# Side-chain swaps in a nanobody designed against tRNA pseudouridine synthase A

The target is bacterial tRNA pseudouridine synthase A.

Target sequence: MRFLISITYDGTNFKGFQKQVKLRTIQGEIEKVLKRINNNQEVDLIASGRTDALVHAKEQKAHFDLTIKIKTYKLKQALNSYLPKDIYVNKVCEVSNNFHARYNVKEKTYEYVINMGEYNPLERNYIYQYNKLLNIKKIKKALKYLIGEHDFKAFVSADEKRNNYVRIINKVKIKKCKNKLMITFTGNGFLKHMIRNIIGVIILISEGKKETSYMNEILNNQNKNHFNITAPAGGLYLKKVRYKEEK

Starting nanobody, numbered sequentially along the chain: QVQLVETGGGLVQTGGSLRLSCKASGRSIIDYTMGWFRQAPGKERDFVAKIYGGNGFTTYADSVKGRFTISRDNASNMVYLLMNNLKPEDTAVYYCAAQNDVYDEDDPDDEDLYWGQGTQVTVSS

Predicted structure:
């Protein structure tokens, strides 16, 4: 019996989503609890995508298979009763055995949050403390280069090896609330460090250290695969995951 | 503010062709992902085709792939939908849409999504 869960987590005290030997991870904590629920039989948790250390999620999606029978509302209660307080299961659905939380993704939305106002230590793990004004007009112009289908290899972490770096960014939204700038990216998937490197580039552009066209130069120079500035992980949130089968 | 006006709808026989046009005014469409949607009687509005503002990449609904072609002319502020090998199932009101590629919610002159008034396409058997 296959289930799909929606998960909120504070990434601050995790070494990322993906399970690693002797490290506290989102996957590791959830699989530990799922094993307990599933009569001590191992359960593999398959997420829509991995999040790096310190990155948060408002809505991560993951599927798993249980050998026991359990109603979804009871499974949600059991999961949340055993999970640590920095992980919360918002929803549990039963899904088809053909459903795949990673391969069936239609769209993902990430949000990056920047404080342009006075430093706030209470927010330091959740909002990038840039603490200076940003040039929204320059940022908007630079971000327009990223829309559509591109090879994003130049924005990927130098240690990431893949056979395909082509991704689609459908839309970017910019919102300012008081002194907070929120930038959301909606697309078919995002590569390791991709959004955080994009934020690093828009910072350089906003400061006048690079022209807005520098964003396009990076896209066209596929041999350039490293940046001096990668924005802090704590400002990044996996906000939403949408599936084709959830029409 | 962007205003969209569709033309080129009409009655056509099965197997025929039509070319829909969408004239945008108020702003250049270069900063927008342009699209066509359709709504059959009693049904929800469905995606047909879109073309990105940045690199001109196109995507299509499965039901129209190989038969329909979306294109844009940024200089004339026009978007087109060439519809070939039309079927009775293609009968609908066709809407042009403009989605802001980089939407600034705090800019009073920005809107996220604009719709045209629609043009009727009727495919007879």
């Amino acid at each position: 019996m296959r289930f799909l869960i929606s998960i909120t987590y504070d990434g601050t005290n995790f070494k990322g989503f993906q399970k690693q030997v002797k490290l506290r991870t989102i996957q590791g904590e959830i699989e530990k609890v799922l094993k307990r629920i599933n009569n001590n039989q191992e359960v593999d948790l398959i997420a829509s995508g991995r999040t790096d250390a310190l990155v948060h999620a408002k809505e991560q999606k993951a599927h798993f298979d249980l050998t026991i029978k359990i109603k979804t509302y009871k499974l949600k209660q059991a999961l949340n009763s055993y999970l640590p307080k920095d992980i919360y299961v918002n929803k549990v659905c039963e899904v088809s055995n053909n459903f795949h939380a990673r391969y069936n993704v239609k769209e993902k939305t990430y949000e990056y949050v920047i404080n342009m106002g006075e430093y706030n230590p209470l927010e330091r793990n959740y909002i990038y403390q840039y603490n200076k004004l940003l040039n929204i007009k320059k940022i908007k112009k630079a971000l327009k280069y990223l829309i559509g289908e591109h090879d994003f290899k130049a924005f990927v972490s130098a240690d990431e090896k893949r056979n395909n770096y082509v991704r689609i960014i459908n839309k970017v939204k910019i919102k300012k609330c008081k002194n907070k700038l929120m930038i959301t990216f909606t697309g078919n998937g995002f590569l390791k460090h991709m959004i955080r490197n994009i934020i690093g580039v828009i910072i350089l552009i906003s400061e006048g250290k690079k022209e807005t066209s520098y964003m396009n130069e990076i896209l066209n120079n596929q041999n350039k695969n490293h940046f001096n500035i990668t924005a802090p992980a704590g400002g990044l949130y996996l906000k939403k995951v949408r599936y084709k089968e959830e029409k | 503010q962007v205003q969209l006006v569709e033309t080129g709808g009409g009655l056509v026989q099965t197997g025929g062709s039509l070319r829909l046009s969408c004239k945008a005014s108020g702003r250049s469409i270069i900063d927008y992902t342009m699209g066509w949607f359709r709504q059959a009687p009693g049904k929800e509005r469905d995606f047909v085709a879109k073309i990105y503002g940045g690199n001109g990449f196109t995507t299509y609904a499965d039901s129209v792939k190989g038969r329909f072609t979306i294109s844009r002319d940024n200089a004339s502020n026009m978007v087109y939908l060439l519809m070939n090998n039309l079927k009775p199932e293609d009968t609908a009101v066709y809407y042009c849409a403009a989605q802001n590629d980089v939407y600034d919610e705090d800019d009073p002159d920005d809107e996220d999504l604009y719709w045209g008034q629609g043009t009727q396409v009727t495919v007879s058997s």

All structures and effects on binding described here are computational predictions rather than measurements.

## 1. Positions 33 and 103

The starting nanobody, which serves as the template, receives two swaps: T to N at position 33 in CDR1 and Y to I at position 103 in CDR3. Predicted affinity decreases sharply.

In the template, T33 grazes target I147, while Y103 rests against target K173 and forms backbone hydrogen bonds with V172 and I174. The variant cannot be placed reliably on the target, so its contacts are unknown and neither swap can be singled out.

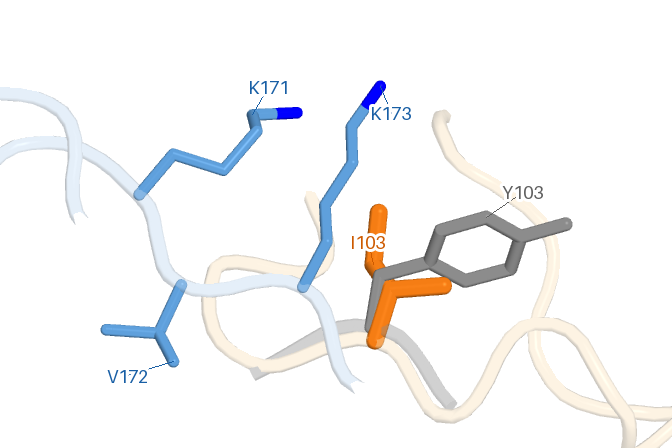
Y to I at position 103, with the old side chain gray, the new one orange, and target K171, V172 and K173 blue. In every panel, a dashed line is a polar contact in that particular model; the text counts only contacts that most of the models share.

## 2. Positions 52 and 100

Swapping Y to H at position 52 in CDR2 and N to D at position 100 in CDR3 leaves the design far behind in the prediction.

Binder Y52 lies against target G148 and I168 and hydrogen-bonds to N170, whereas binder N100 scarcely reaches target K171. The smaller, more polar histidine may cover this patch poorly, though no dependable complex emerges to show it.

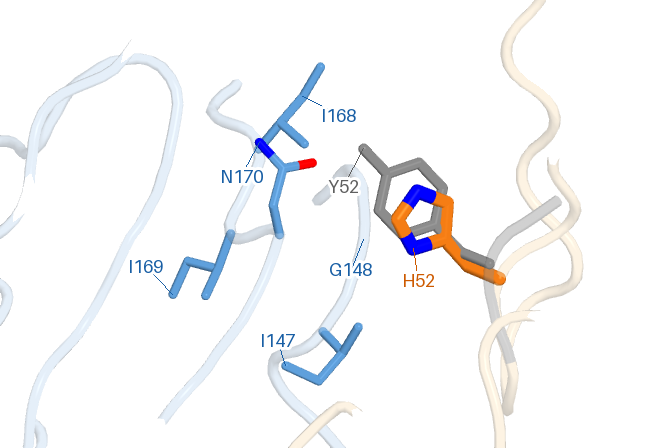
Y to H at position 52, beside target G148, I168 and N170.

## 3. Positions 31 and 106

This step combines D to S at position 31 in CDR1 with D to K at position 106 in CDR3. The calculation strongly disfavors it.

Binder D31 forms a salt bridge with target K144, and binder D106 hydrogen-bonds to the backbone of target K176. The new arrangement is uncertain, but removing one negative charge and reversing another plausibly suits these lysines badly.

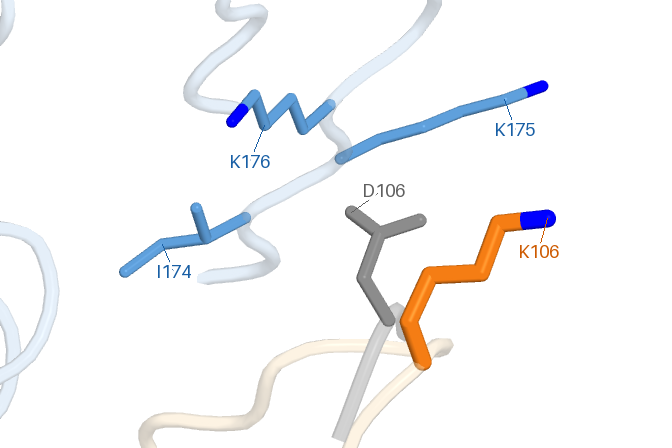
D to K at position 106, beside target I174, K175 and K176.

## 4. Positions 31, 52 and 112

With D to N at position 31, Y to R at position 52 and D to N at position 112 in CDR3, the nanobody is predicted to bind much more weakly.

The two aspartates pair with target K144 and K171, and neutral asparagines cannot keep those salt bridges. Arginine also brings positive charge toward a lysine-rich site. Any of these could explain why the variant finds no clear binding position.

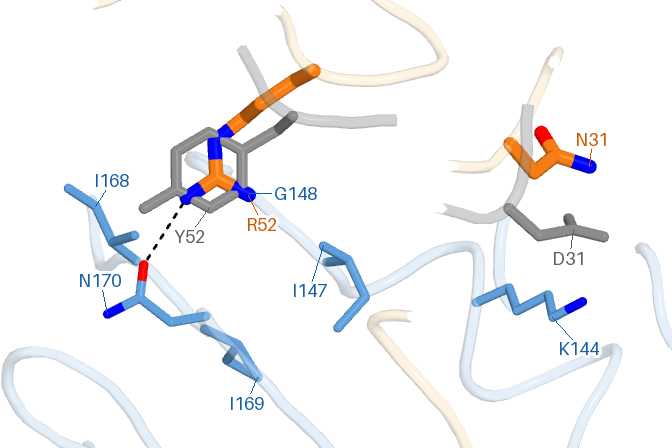
Y to R at position 52 and D to N at position 31, with target K144, I168 and N170.

## 5. Positions 52, 57 and 104

The swaps are Y to D at position 52, F to Y at position 57 in CDR2 and D to S at position 104 in CDR3. The variant underperforms badly in silico.

In the template, F57 leans on target E149 and D104 on target K140. The variant's contacts are unresolved, but losing the ring at position 52 may again be costly.

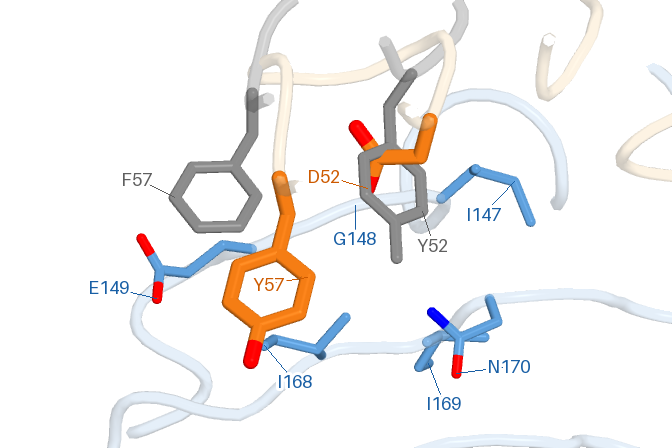
Y to D at position 52 and F to Y at position 57, with target G148, E149 and I168.

## 6. Positions 55, 102 and 112

Next come N to H at position 55 in CDR2, V to E at position 102 in CDR3 and D to W at position 112. Predicted affinity falls steeply.

Binder V102 nestles among target L143, I147, V172 and I174, flanked by K140 and K144. Burying a carboxylate in this largely hydrophobic pocket is probably expensive. However, the swaps also endanger the hydrogen bond from N55 to the backbone of target E149 and remove the salt bridge to target K171. No trustworthy structure separates these effects.

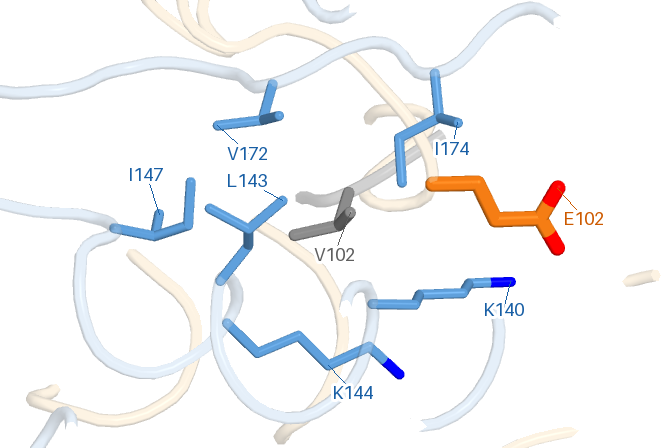
V to E at position 102, overlaid on the template's pose among target L143, I147, V172 and I174.

## 7. Positions 33 and 110

Pairing T to V at position 33 with D to N at position 110 in CDR3 is heavily disfavored by the calculation.

Both swaps roughly preserve shape, yet the binding mode becomes uncertain. The nanobody loses a hydroxyl near target I147 and the charge that pairs with target K140, and either might matter.

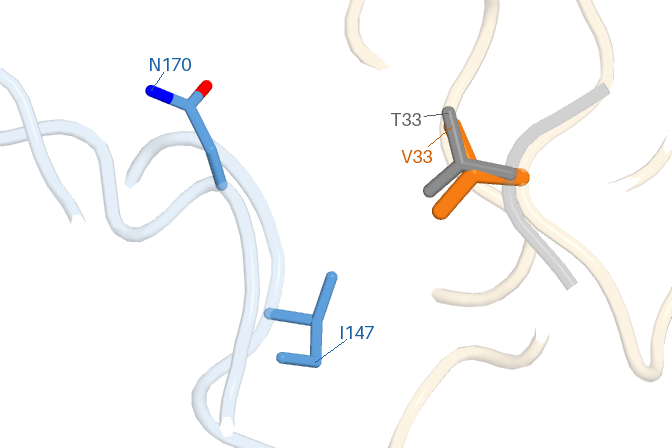
T to V at position 33, beside target I147 and N170.

## 8. Positions 33, 101 and 106

A variant carrying T to I at position 33, D to W at position 101 in CDR3 and D to E at position 106 comes out far behind in the prediction.

Binder D101 touches target I147 and pairs its backbone with V172. Tryptophan removes a charge and adds bulk there, while glutamate lengthens the side chain that reaches target K176. Without a reliable complex, the cause stays open.

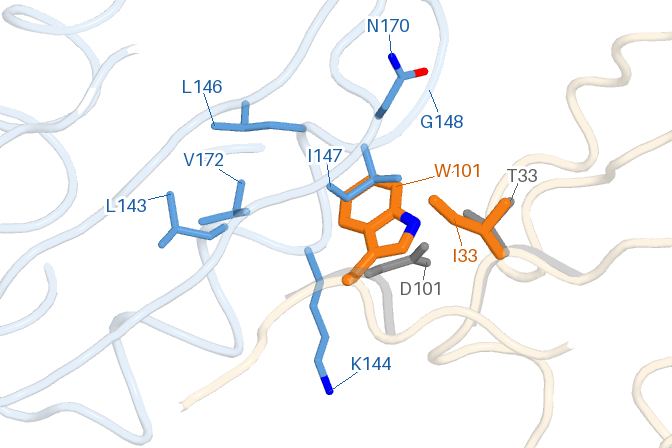
D to W at position 101 and T to I at position 33, overlaid on the template's pose near target K144, I147 and V172.

## 9. Positions 33 and 101

Here T to I at position 33 accompanies D to L at position 101. Much weaker binding is predicted.

Both positions border target I147, but making them hydrophobic yields no convincing placement. Position 101 may need its acid, or position 33 its threonine, as every variant so far that replaces either fares poorly.

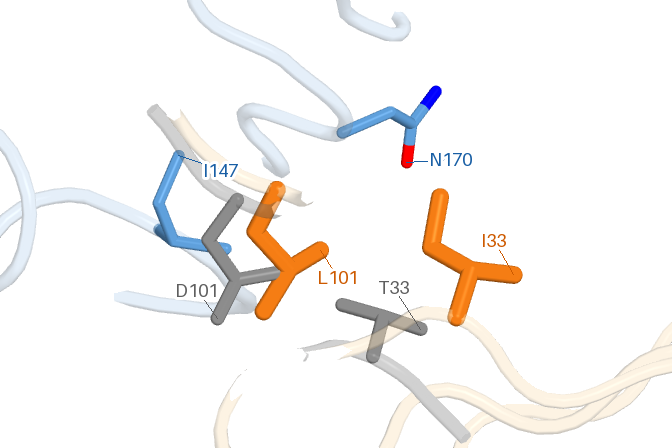
D to L at position 101 and T to I at position 33, with target I147 and N170.

## 10. Positions 99, 105 and 107

Three swaps fall in CDR3: Q to E at position 99, E to W at position 105 and D to Q at position 107. The design underperforms in silico by a wide margin.

Binder Q99 only brushes target N170 and K171, while binder E105 and D107 form salt bridges with target K173 and K140. The new geometry is undetermined, but losing both bridges while adding a bulky ring is a plausible cause.

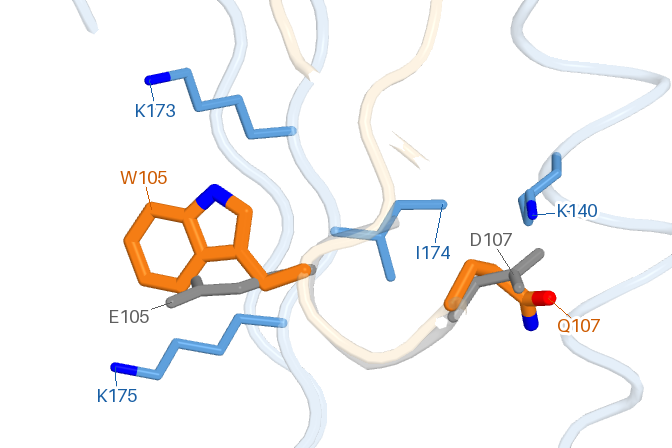
E to W at position 105 and D to Q at position 107, with target K140, K173 and K175.

## 11. Positions 33, 50 and 99

This step makes T to L at position 33, K to Q at position 50 in CDR2 and Q to W at position 99. Predicted affinity decreases greatly.

The original residues make only glancing contact with target I147, N170 or K171, and the variant has no well-defined placement. The contacts therefore do not explain the loss.

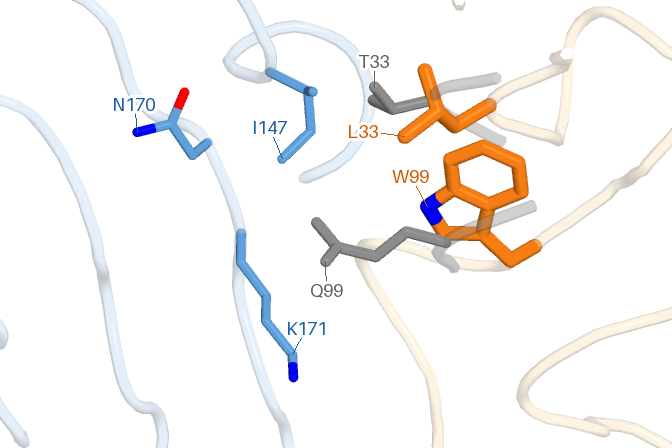
Q to W at position 99 and T to L at position 33, with target I147, N170 and K171.

## 12. Positions 99, 104 and 105

The template, still the starting sequence, receives Q to D at position 99, D to Y at position 104 and E to S at position 105. The variant comes out ahead in the prediction and becomes the template.

Binder D99 gains a salt bridge with target K171. Y104 trades the old contact with target K140 for I136 and I174, hydrophobic partners suited to its ring. S105 keeps the backbone pairing with target I174 and adds a side-chain hydrogen bond to that backbone. It gives up the salt bridge to target K173, which binder D112 takes over. The gain cannot be assigned to any one swap.

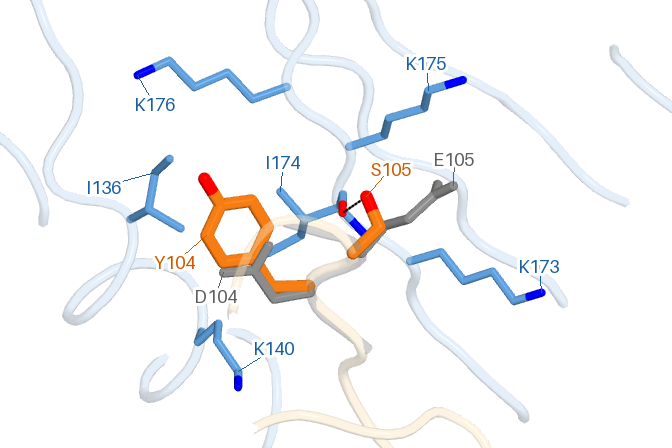
E to S at position 105 and D to Y at position 104, with target I136, K140, K173 and I174.

## 13. Positions 52 and 108

With Y to F at position 52 and P to E at position 108 in CDR3, the nanobody is predicted to bind more tightly. Both swaps are carried forward.

F52 loses the hydrogen bond to target N170 but lies against I168 and N170 as well as I147 and G148. The ring thus seems more important than the hydroxyl. Binder E108 has no lasting contact, although it could act through charge or loop shape.

Elsewhere, binder K50 gains a hydrogen bond to target N170, and binder S105 meets target K175. Binder Y103 and D110 lose their contacts with target K173 and K140, respectively, which suggests that the D110 salt bridge is dispensable here.

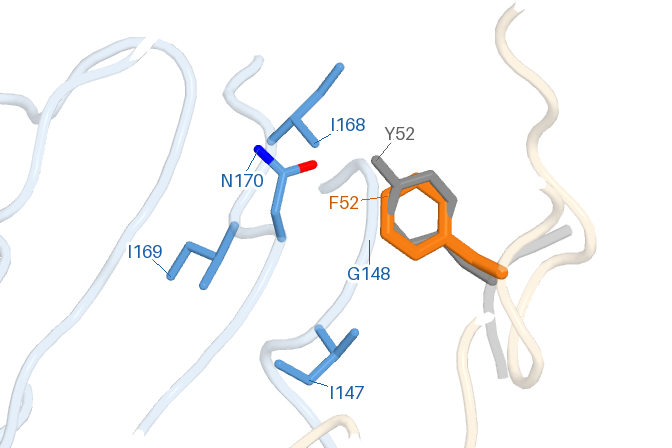
Y to F at position 52, beside target I147, G148, I168 and N170.

## 14. Positions 58 and 101

Swapping T to K at position 58 in CDR2 and D to E at position 101 gives a design that outperforms the template in silico and replaces it.

Binder K58, like the threonine, makes no persistent contact, and E101 retains the aspartate's contacts with target I147 and V172, so local contacts do not explain the gain. Farther away, binder E44 and K50 form salt bridges with target K247 and E246, respectively, and binder F47 settles against E246. Binder V102 loses touch with target I174. Engaging the target's C-terminal tail may help, though how either swap promotes it is unclear.

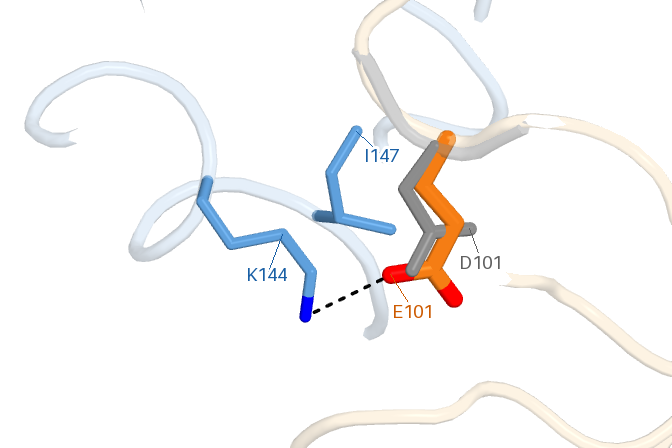
D to E at position 101, beside target K144 and I147.

## The resulting design and the target's preferences

The best design carries the swaps of steps 12, 13 and 14, and is predicted to bind far more tightly than the start, with a confidently modelled interface.

Final sequence: QVQLVETGGGLVQTGGSLRLSCKASGRSIIDYTMGWFRQAPGKERDFVAKIFGGNGFKTYADSVKGRFTISRDNASNMVYLLMNNLKPEDTAVYYCAADNEVYYSDDEDDEDLYWGQGTQVTVSS

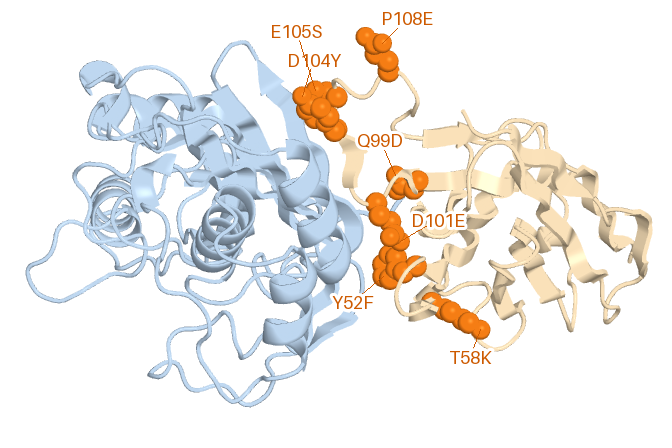
The whole final complex, with the target pale blue, the binder pale orange and side chains that differ from the start as orange spheres.

The predictions favor a CDR3 whose backbone, at positions 101, 103 and 105, pairs with the target strand at V172 and I174. Around it they favor valine at 102 in the hydrophobic pocket, tyrosine at 104 against target I136 and a small polar residue at 105. In CDR2, the preferred design has phenylalanines at 52 and 57 over target I147 to E149 and I168, with N55 bonding to the E149 backbone.

Acids are favored at binder positions 99, 107 and 112, facing target K171, K140 and K173, and also at 101. Binder E44, F47 and K50 add contacts with the target's tail.

The calculations disfavor variants that put a charge at 102, place H, R or D at 52, make 101 hydrophobic or replace T33, as well as most that remove acids near the target's lysines. Because every step combines swaps, these preferences remain inferences about individual positions.